# A nanobody interface on betaproteobacterial plastocyanin

The nanobody covered a surface of betaproteobacterial plastocyanin made of loops and neighbouring strands, with nonpolar side chains lying among charged ones.

Target sequence: MQRRPFFGLLALPVSAAALLAPRVGAQSRAPHEVTISGMQFMPAELQVQSGETVRWTNQEKRTSHSLLFADQPESERLLPGEHWERRFDQAGDYPYVCGPHPDMKGRILVR

Starting nanobody sequence: QVQLQESGGGLVQAGGSLRLSCAASGSDYIFVLEGWYRQAPGKEREQVAGITSKGKTYYADSVKGRFTISRDNDTVYLQMNSLKPEDTAVYYCAALVRPVDSPSELYLYWGQGTQVTVSS

Structure prediction before any mutation:
């Protein structure tokens, strides 16, 4: 059974199928999780490595929340069940609050 | 303590302009982000514009191109052009600050609010 179209692009299976096998690329790591419940960020302080992502998930039943860092605009409001992510590429200290509830505080330490 | 005092609100016809001012006092704090929020009746307070300590600015999509935030010394301004009836709200100045003697802390302070009413 001939499966080759007769296009002369001698697309050599150059260097064997092994070389043409897709390499497993850099696997994305699962984000670090922060849960929002009981009017708290849990954990309130979280250490991550540069290049890693943090996901905040609102597990409240009725209350919306947001993430307000000093270096960017306030996030969209997170309704119950919604999540928000931020990737941290530069090492540093990133304190934040909830905009509507500024006594709710958190902190991301990026190494 | 940080004190924020808004001024410049009022009644204006649609298409008009207003300039809001926010005077800040409180010398024991480092201001890291300043901005304007608004709250219309029956709605949650929302960020309208912000300016960081380094001068980077942010705007809600609903006001981009019409509103401009700026800062001069201890005063933050919101220039509001091409006003629409849906811009009617109480506008609050806000400041995100770090106390000089407790710099790992972060506090959000609000002004008392100034009413902006845009008639059609």
């Amino acid at each position: 059974m001939q499966r080759r179209p007769f296009f002369g692009l001698l697309a050599l299976p150059v260097s064997a199928a092994a070389l043409l096998a897709p390499r497993v690329g850099a696997q994305s790591r699962a984000p670090h999780e922060v849960t929002i419940s009981g009017m708290q960020f849990m954990p309130a302080e979280l250490q991550v490595q540069s290049g890693e992502t943090v996901r905040w998930t609102n597990q409240e039943k009725r209350t919306s929340h947001s993430l307000l860092f000093a270096d960017q605009p306030e996030s969209e409001r997170l309704l119950p069940g919604e999540h928000w992510e931020r990737r941290f590429d530069q090492a540093g200290d990133y304190p934040y609050v909830c905009g509507p509830h500024p006594d709710m505080k958190g902190r991301i330490l990026v190494r | 303590q940080v004190q924020l005092q808004e001024s410049g609100g009022g009644l204006v016809q649609a298409g008009g302009s207003l300039r809001l001012s926010c005077a800040a006092s409180g010398s024991d704090y480092i201001f890291v982000l300043e901005g304007w929020y608004r709250q219309a009746p029956g709605k949650e307070r929302e960020q309208v514009a912000g300016i960081t300590s380094k001068g980077k600015t942010y705007y809600a999509d609903s006001v981009k191109g019409r509103f401009t935030i700026s800062r001069d010394n201890d005063t933050v301004y919101l220039q509001m052009n091409s006003l629409k009836p849906e811009d009617t709200a109480v506008y609050y100045c806000a400041a995100l600050v770090r106390p000089v003697d407790s710099p790992s802390e972060l506090y959000l302070y609000w002004g008392q609010g100034t009413q902006v009413t845009v008639s059609s």

Numbering is sequential along each chain. On the target, the site included a loop from Leu68 to Glu74, nearby Arg77, strand residues Pro95, Tyr96, Val97 and Lys105, and loop residues Gly99 and Pro102. All structures and effects described here were computed, and none was confirmed by experiment. Each design was made from, and compared with, the best design so far.

## CDR3 and the target's strands

Tyr107→Thr + Leu108→Ile was predicted to impair binding. The binder's Tyr107 had rested against the target's Lys105, and its Leu108 against Leu68 and Pro102. The variant could not be placed reliably, so its contacts were unknown and neither edit could be singled out. The starting sequence was kept.

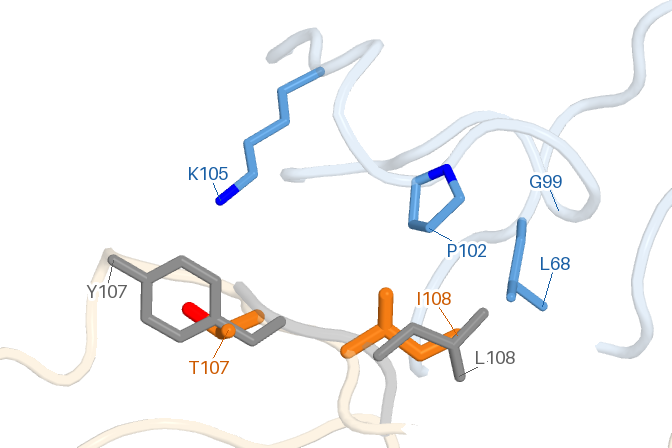
Tyr107→Thr + Leu108→Ile near target Leu68, Gly99, Pro102 and Lys105, with old side chains in gray, new ones in orange and target residues in blue. Only one of the repeated predictions is pictured each time, with dashes for its possible hydrogen bonds; some don't hold up in repeat predictions, and the text doesn't count them.

Asp101→Ser left predicted binding about the same and was not kept. Neither side chain at this CDR3 position touched the target consistently, which probably explains why the charge was dispensable.

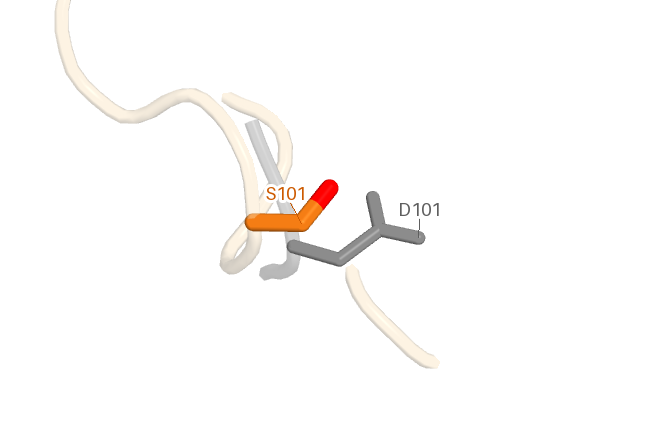
Asp101→Ser, with no target residue close enough to be drawn.

Next door, Val100→Ala was also predicted to be neutral and was set aside. Valine had no lasting target contact to lose, and the smaller alanine made none.

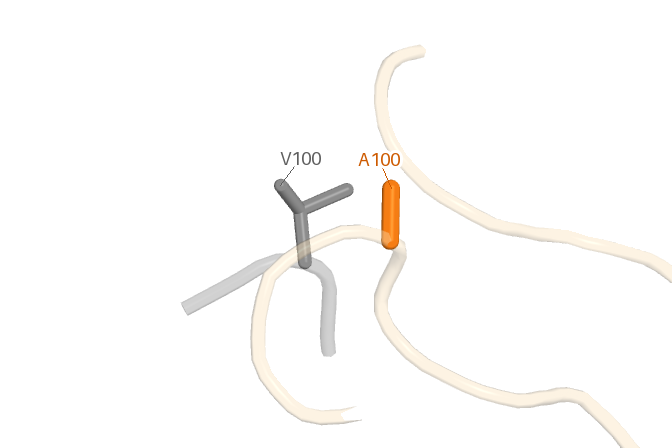
Val100→Ala, with no target residue within drawing range.

## CDR2 and CDR1 along the target loop

Tyr58→Trp, in CDR2, was predicted to improve binding greatly and became the best design so far. Tyrosine had hydrogen-bonded to the backbone of the target's Asp71 and Gln72 while lying against Gln72 and Pro73. Tryptophan gave up those bonds but covered Asp71 as well as Gln72 and Pro73. The binder's Lys56 now bonded to the Asp71 backbone, and its Leu96 reached the target's Leu68. A broader ring probably suited this loop, since proline stacks well against aromatic faces.

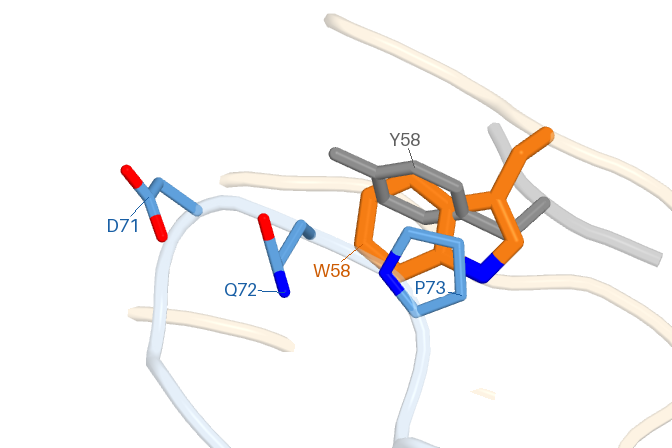
Tyr58→Trp beside target Asp71, Gln72 and Pro73.

A further improvement in binding was predicted for Leu33→Asn + Thr52→Ile, and both edits were carried forward. In CDR1, Asn33 kept leucine's contact with the target's Ala70 and added hydrogen bonds to the backbone of Phe69 and Gln72, as an amide can and a hydrocarbon cannot. In CDR2, Ile52 extended threonine's contact with the target's Asp71 to Gln72. Meanwhile, the binder's Lys56 lost its bond and Trp58 withdrew from Asp71 and Gln72. This design alone could not divide the credit between the edits.

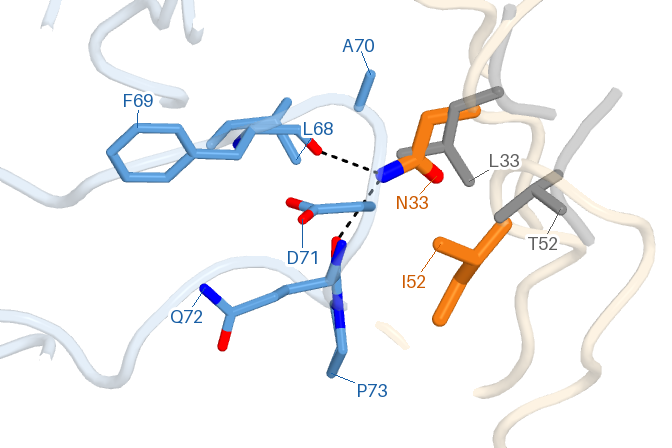
Leu33→Asn + Thr52→Ile along the target loop from Leu68 to Pro73.

Ile52→His was predicted to impair binding severely and was discarded. Histidine still touched the target's Asp71 but no longer Gln72, and the binder's Asn33 lost its bonds to the Phe69 and Gln72 backbone. The rigid, polar ring may have fitted poorly and shifted the loop away from the asparagine.

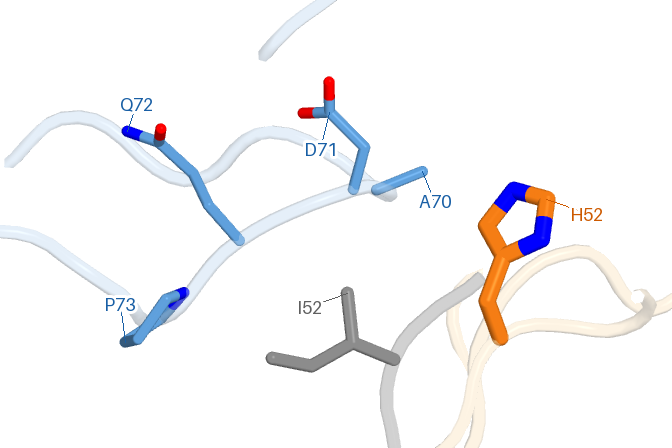
Ile52→His next to target Ala70, Asp71, Gln72 and Pro73.

## CDR3 and CDR1 between loop and strands

For Leu96→Phe, in CDR3, the prediction was a large impairment of binding, so leucine stayed. Where leucine had touched only the target's Leu68, phenylalanine also reached Phe69, Ala70 and Val97. However, the binder's Asn33 traded its bond to the Gln72 backbone for one to Ala70, Tyr37 lost its bond to Glu74, and Leu108 lost contact with Leu68. The bulky ring appeared to gain its contacts at its neighbours' expense.

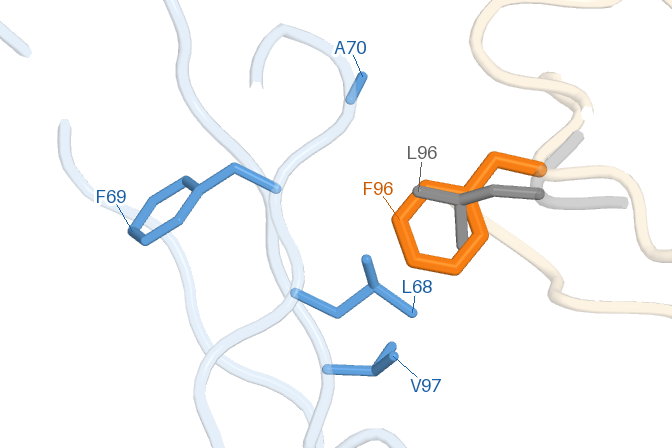
Leu96→Phe among target Leu68, Phe69, Ala70 and Val97.

Glu105→Asp made no appreciable difference to predicted binding and was not adopted. The edit shortened an acidic CDR3 side chain that had no stable partner on the target in either form.

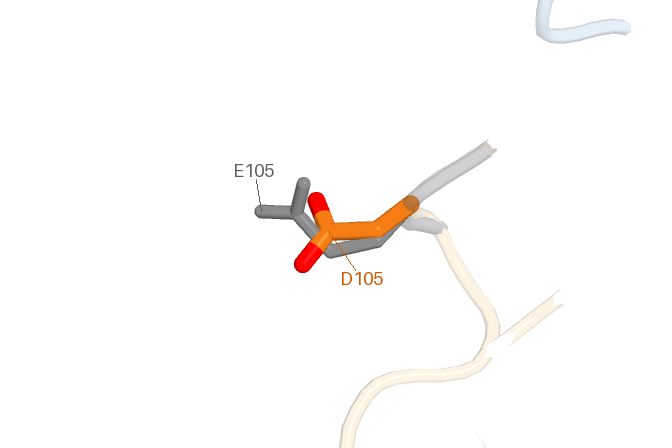
Glu105→Asp, with no target residue near enough to appear.

With Phe31→Ile + Ser104→Gly, predicted binding was essentially unchanged, and neither edit was kept. The binder's CDR1 position 31 made no persistent target contact before or after. Its Ser104 had only grazed the target's Asp93, Pro95 and Arg107, and glycine still brushed the latter two.

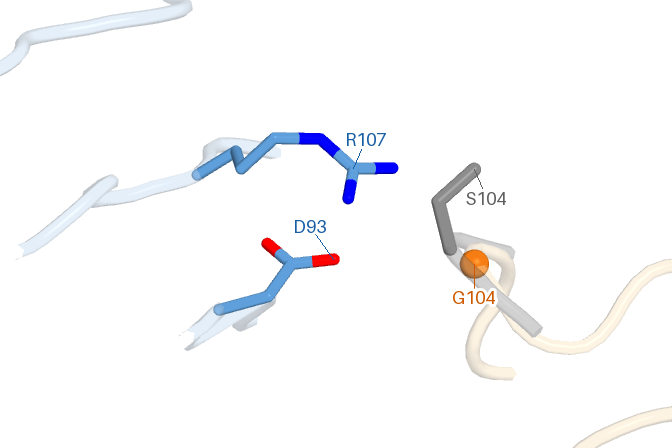
Ser104→Gly near target Asp93 and Arg107.

Val32→Leu + Leu106→Thr was predicted to impair binding strongly and was dropped. In CDR1, Leu32 touched the target's Ala70 just as valine had. In CDR3, Thr106 kept the backbone hydrogen bond to the target's Lys105 but lost leucine's contacts with Pro95, Tyr96 and Val97. The binder's Leu96 moved from Leu68 to Ala70 and Val97, and Leu108 also reached Val97. Either crowding at position 32 or lost nonpolar contact at 106 could have contributed.

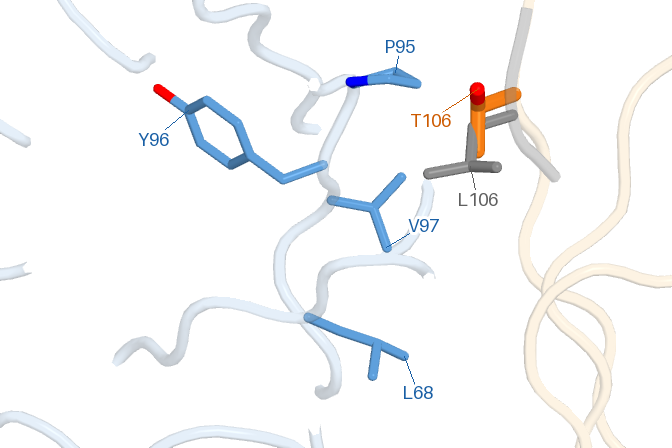
Leu106→Thr facing target Leu68, Pro95, Tyr96 and Val97.

Ile52→Val + Leu96→Glu was also predicted to impair binding greatly and was not retained. The binder's Ile52 had lain against the target's Asp71 and Gln72, and its Leu96 against Leu68, but no dependable arrangement emerged for the variant. Burying a carboxylate among nonpolar residues would be costly, although its effect could not be separated from that of shortening Ile52.

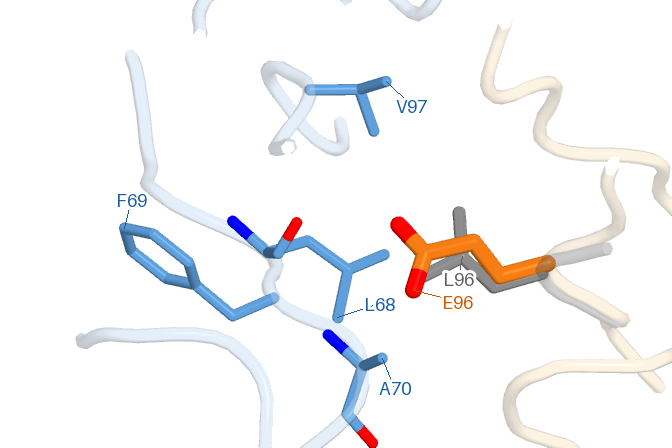
Leu96→Glu, laid onto the earlier design's pose, near target Leu68, Phe69, Ala70 and Val97.

## CDR1 at the loop backbone

The reversion Asn33→Leu was predicted to impair binding, so asparagine remained. Leucine preserved the contact with the target's Ala70 but could not hydrogen-bond to the Phe69 and Gln72 backbone. Renewed contacts of the binder's Trp58 with Gln72 and Leu96 with Ala70 did not compensate. This isolated a benefit of Asn33 in the presence of Ile52, most likely from those bonds.

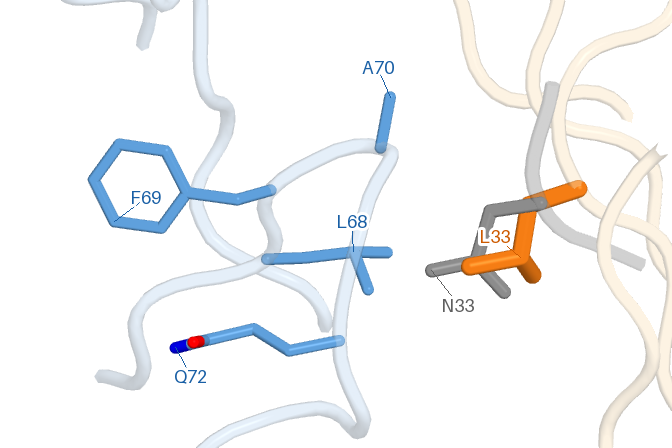
Asn33→Leu beside target Leu68, Phe69, Ala70 and Gln72.

## CDR3 around the target's Pro95

Leu106→Asp + Leu108→Tyr was predicted to impair binding sharply and was rejected. Asp106 retained the backbone bond to the target's Lys105 and the contact with Pro95, but lost Tyr96 and Val97. Tyr108 touched the target's Leu68, Gly99 and Pro102, as leucine had, while the binder's Gln47 lost its bond to the Glu74 backbone. Charge against a nonpolar patch and added bulk were both plausible causes.

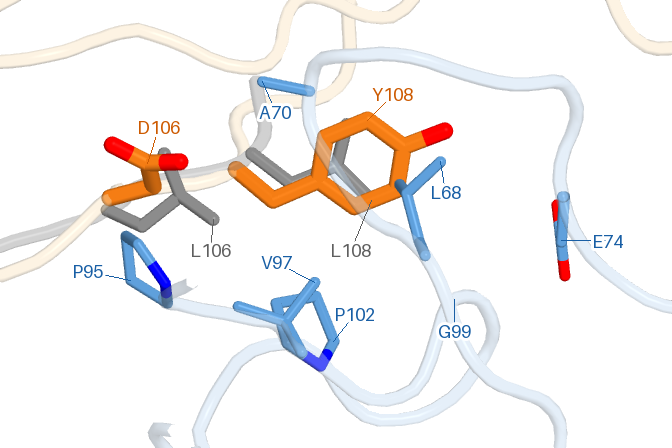
Leu106→Asp + Leu108→Tyr with target Leu68, Ala70, Glu74, Pro95, Val97, Gly99 and Pro102.

On its own, Ser104→Gly was predicted to leave binding much as it was, and serine was kept. Both residues only skimmed the target's Asp93, Pro95 and Arg107. New contacts of the binder's Ser53 with Asp71 and Leu108 with Val97 brought no evident benefit.

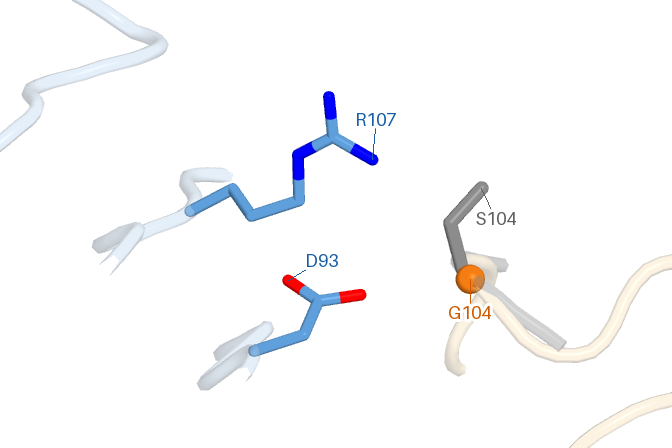
Ser104→Gly alongside target Asp93 and Arg107.

Leu106→Thr alone had little effect on predicted binding and was not carried forward. Threonine held the backbone bond to the target's Lys105 and the contact with Pro95, but released Tyr96 and Val97. The binder's Leu96 shifted from Leu68 to Phe69, Ala70 and Val97, perhaps compensating. The earlier large impairment therefore pointed to Val32→Leu, alone or in combination with threonine.

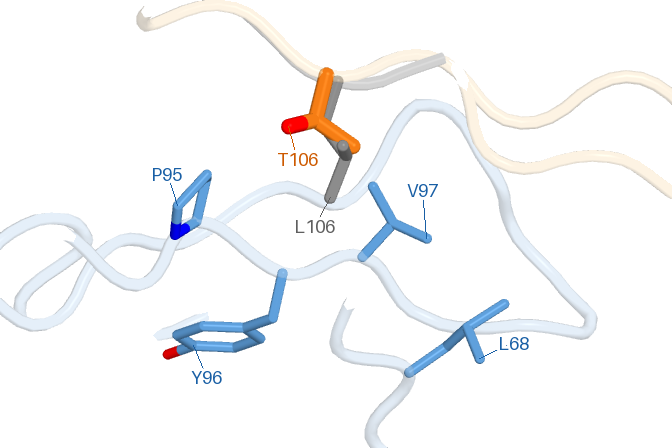
Leu106→Thr near target Leu68, Pro95, Tyr96 and Val97.

Leu106→Ile was predicted to improve binding and was adopted. Isoleucine kept the backbone bond to the target's Lys105 and the contacts with Pro95 and Tyr96. It relinquished Val97, which the binder's Leu96 and Leu108 took up, and Leu96 also reached Phe69. Like threonine, isoleucine branches near the backbone, but its larger nonpolar surface may have let the neighbours settle without sacrificing Tyr96.

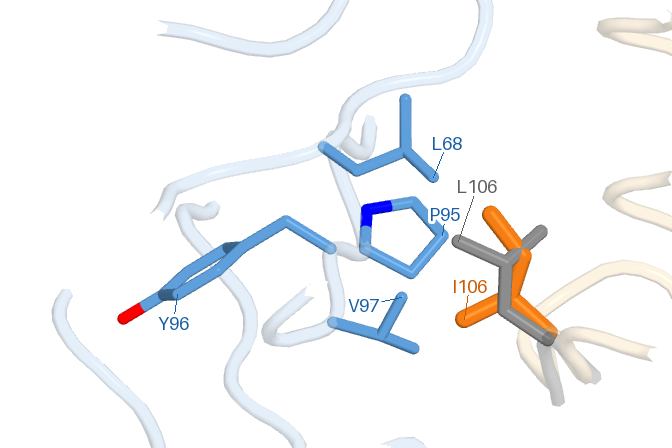
Leu106→Ile against target Leu68, Pro95, Tyr96 and Val97.

## The whole interface

The best design overall carried Leu33→Asn + Thr52→Ile + Tyr58→Trp + Leu106→Ile. It was predicted to bind far better than the starting nanobody, with moderate confidence in the modelled interface.

Final nanobody sequence: QVQLQESGGGLVQAGGSLRLSCAASGSDYIFVNEGWYRQAPGKEREQVAGIISKGKTWYADSVKGRFTISRDNDTVYLQMNSLKPEDTAVYYCAALVRPVDSPSEIYLYWGQGTQVTVSS

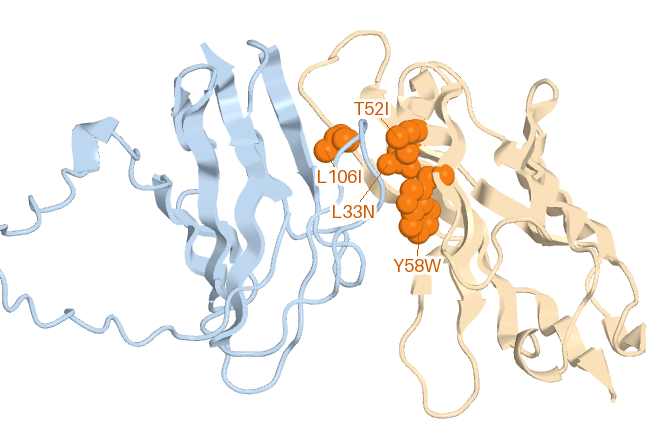
The final complex, with the target in pale blue, the binder in pale orange and side chains that differ from the start as orange spheres.

Along the target loop, the predictions favored a broad aromatic ring at binder position 58 against Pro73, an amide at 33 bonding to the Phe69 and Gln72 backbone, and isoleucine over histidine at 52. Toward the strands, they favored medium aliphatic side chains: the binder's Ile106 on Pro95 and Tyr96, and its Leu96 and Leu108 around Leu68 and Val97.

The binder's framework residues Tyr37 and Gln47 hydrogen-bonded to the target's Glu74, and its Glu44 formed a salt bridge with Arg77, but none was varied. Binder positions 31, 100, 101, 104 and 105 tolerated the edits tried without predicted gain.

The predictions argued against an aromatic ring at binder position 96 and probably against enlarging Val32. Acidic residues at 96 or 106, and replacements of Tyr107 or Leu108, also looked unfavorable, although these were tested only in pairs. Additional contacts were not favored when they came with the loss of several neighbouring interactions.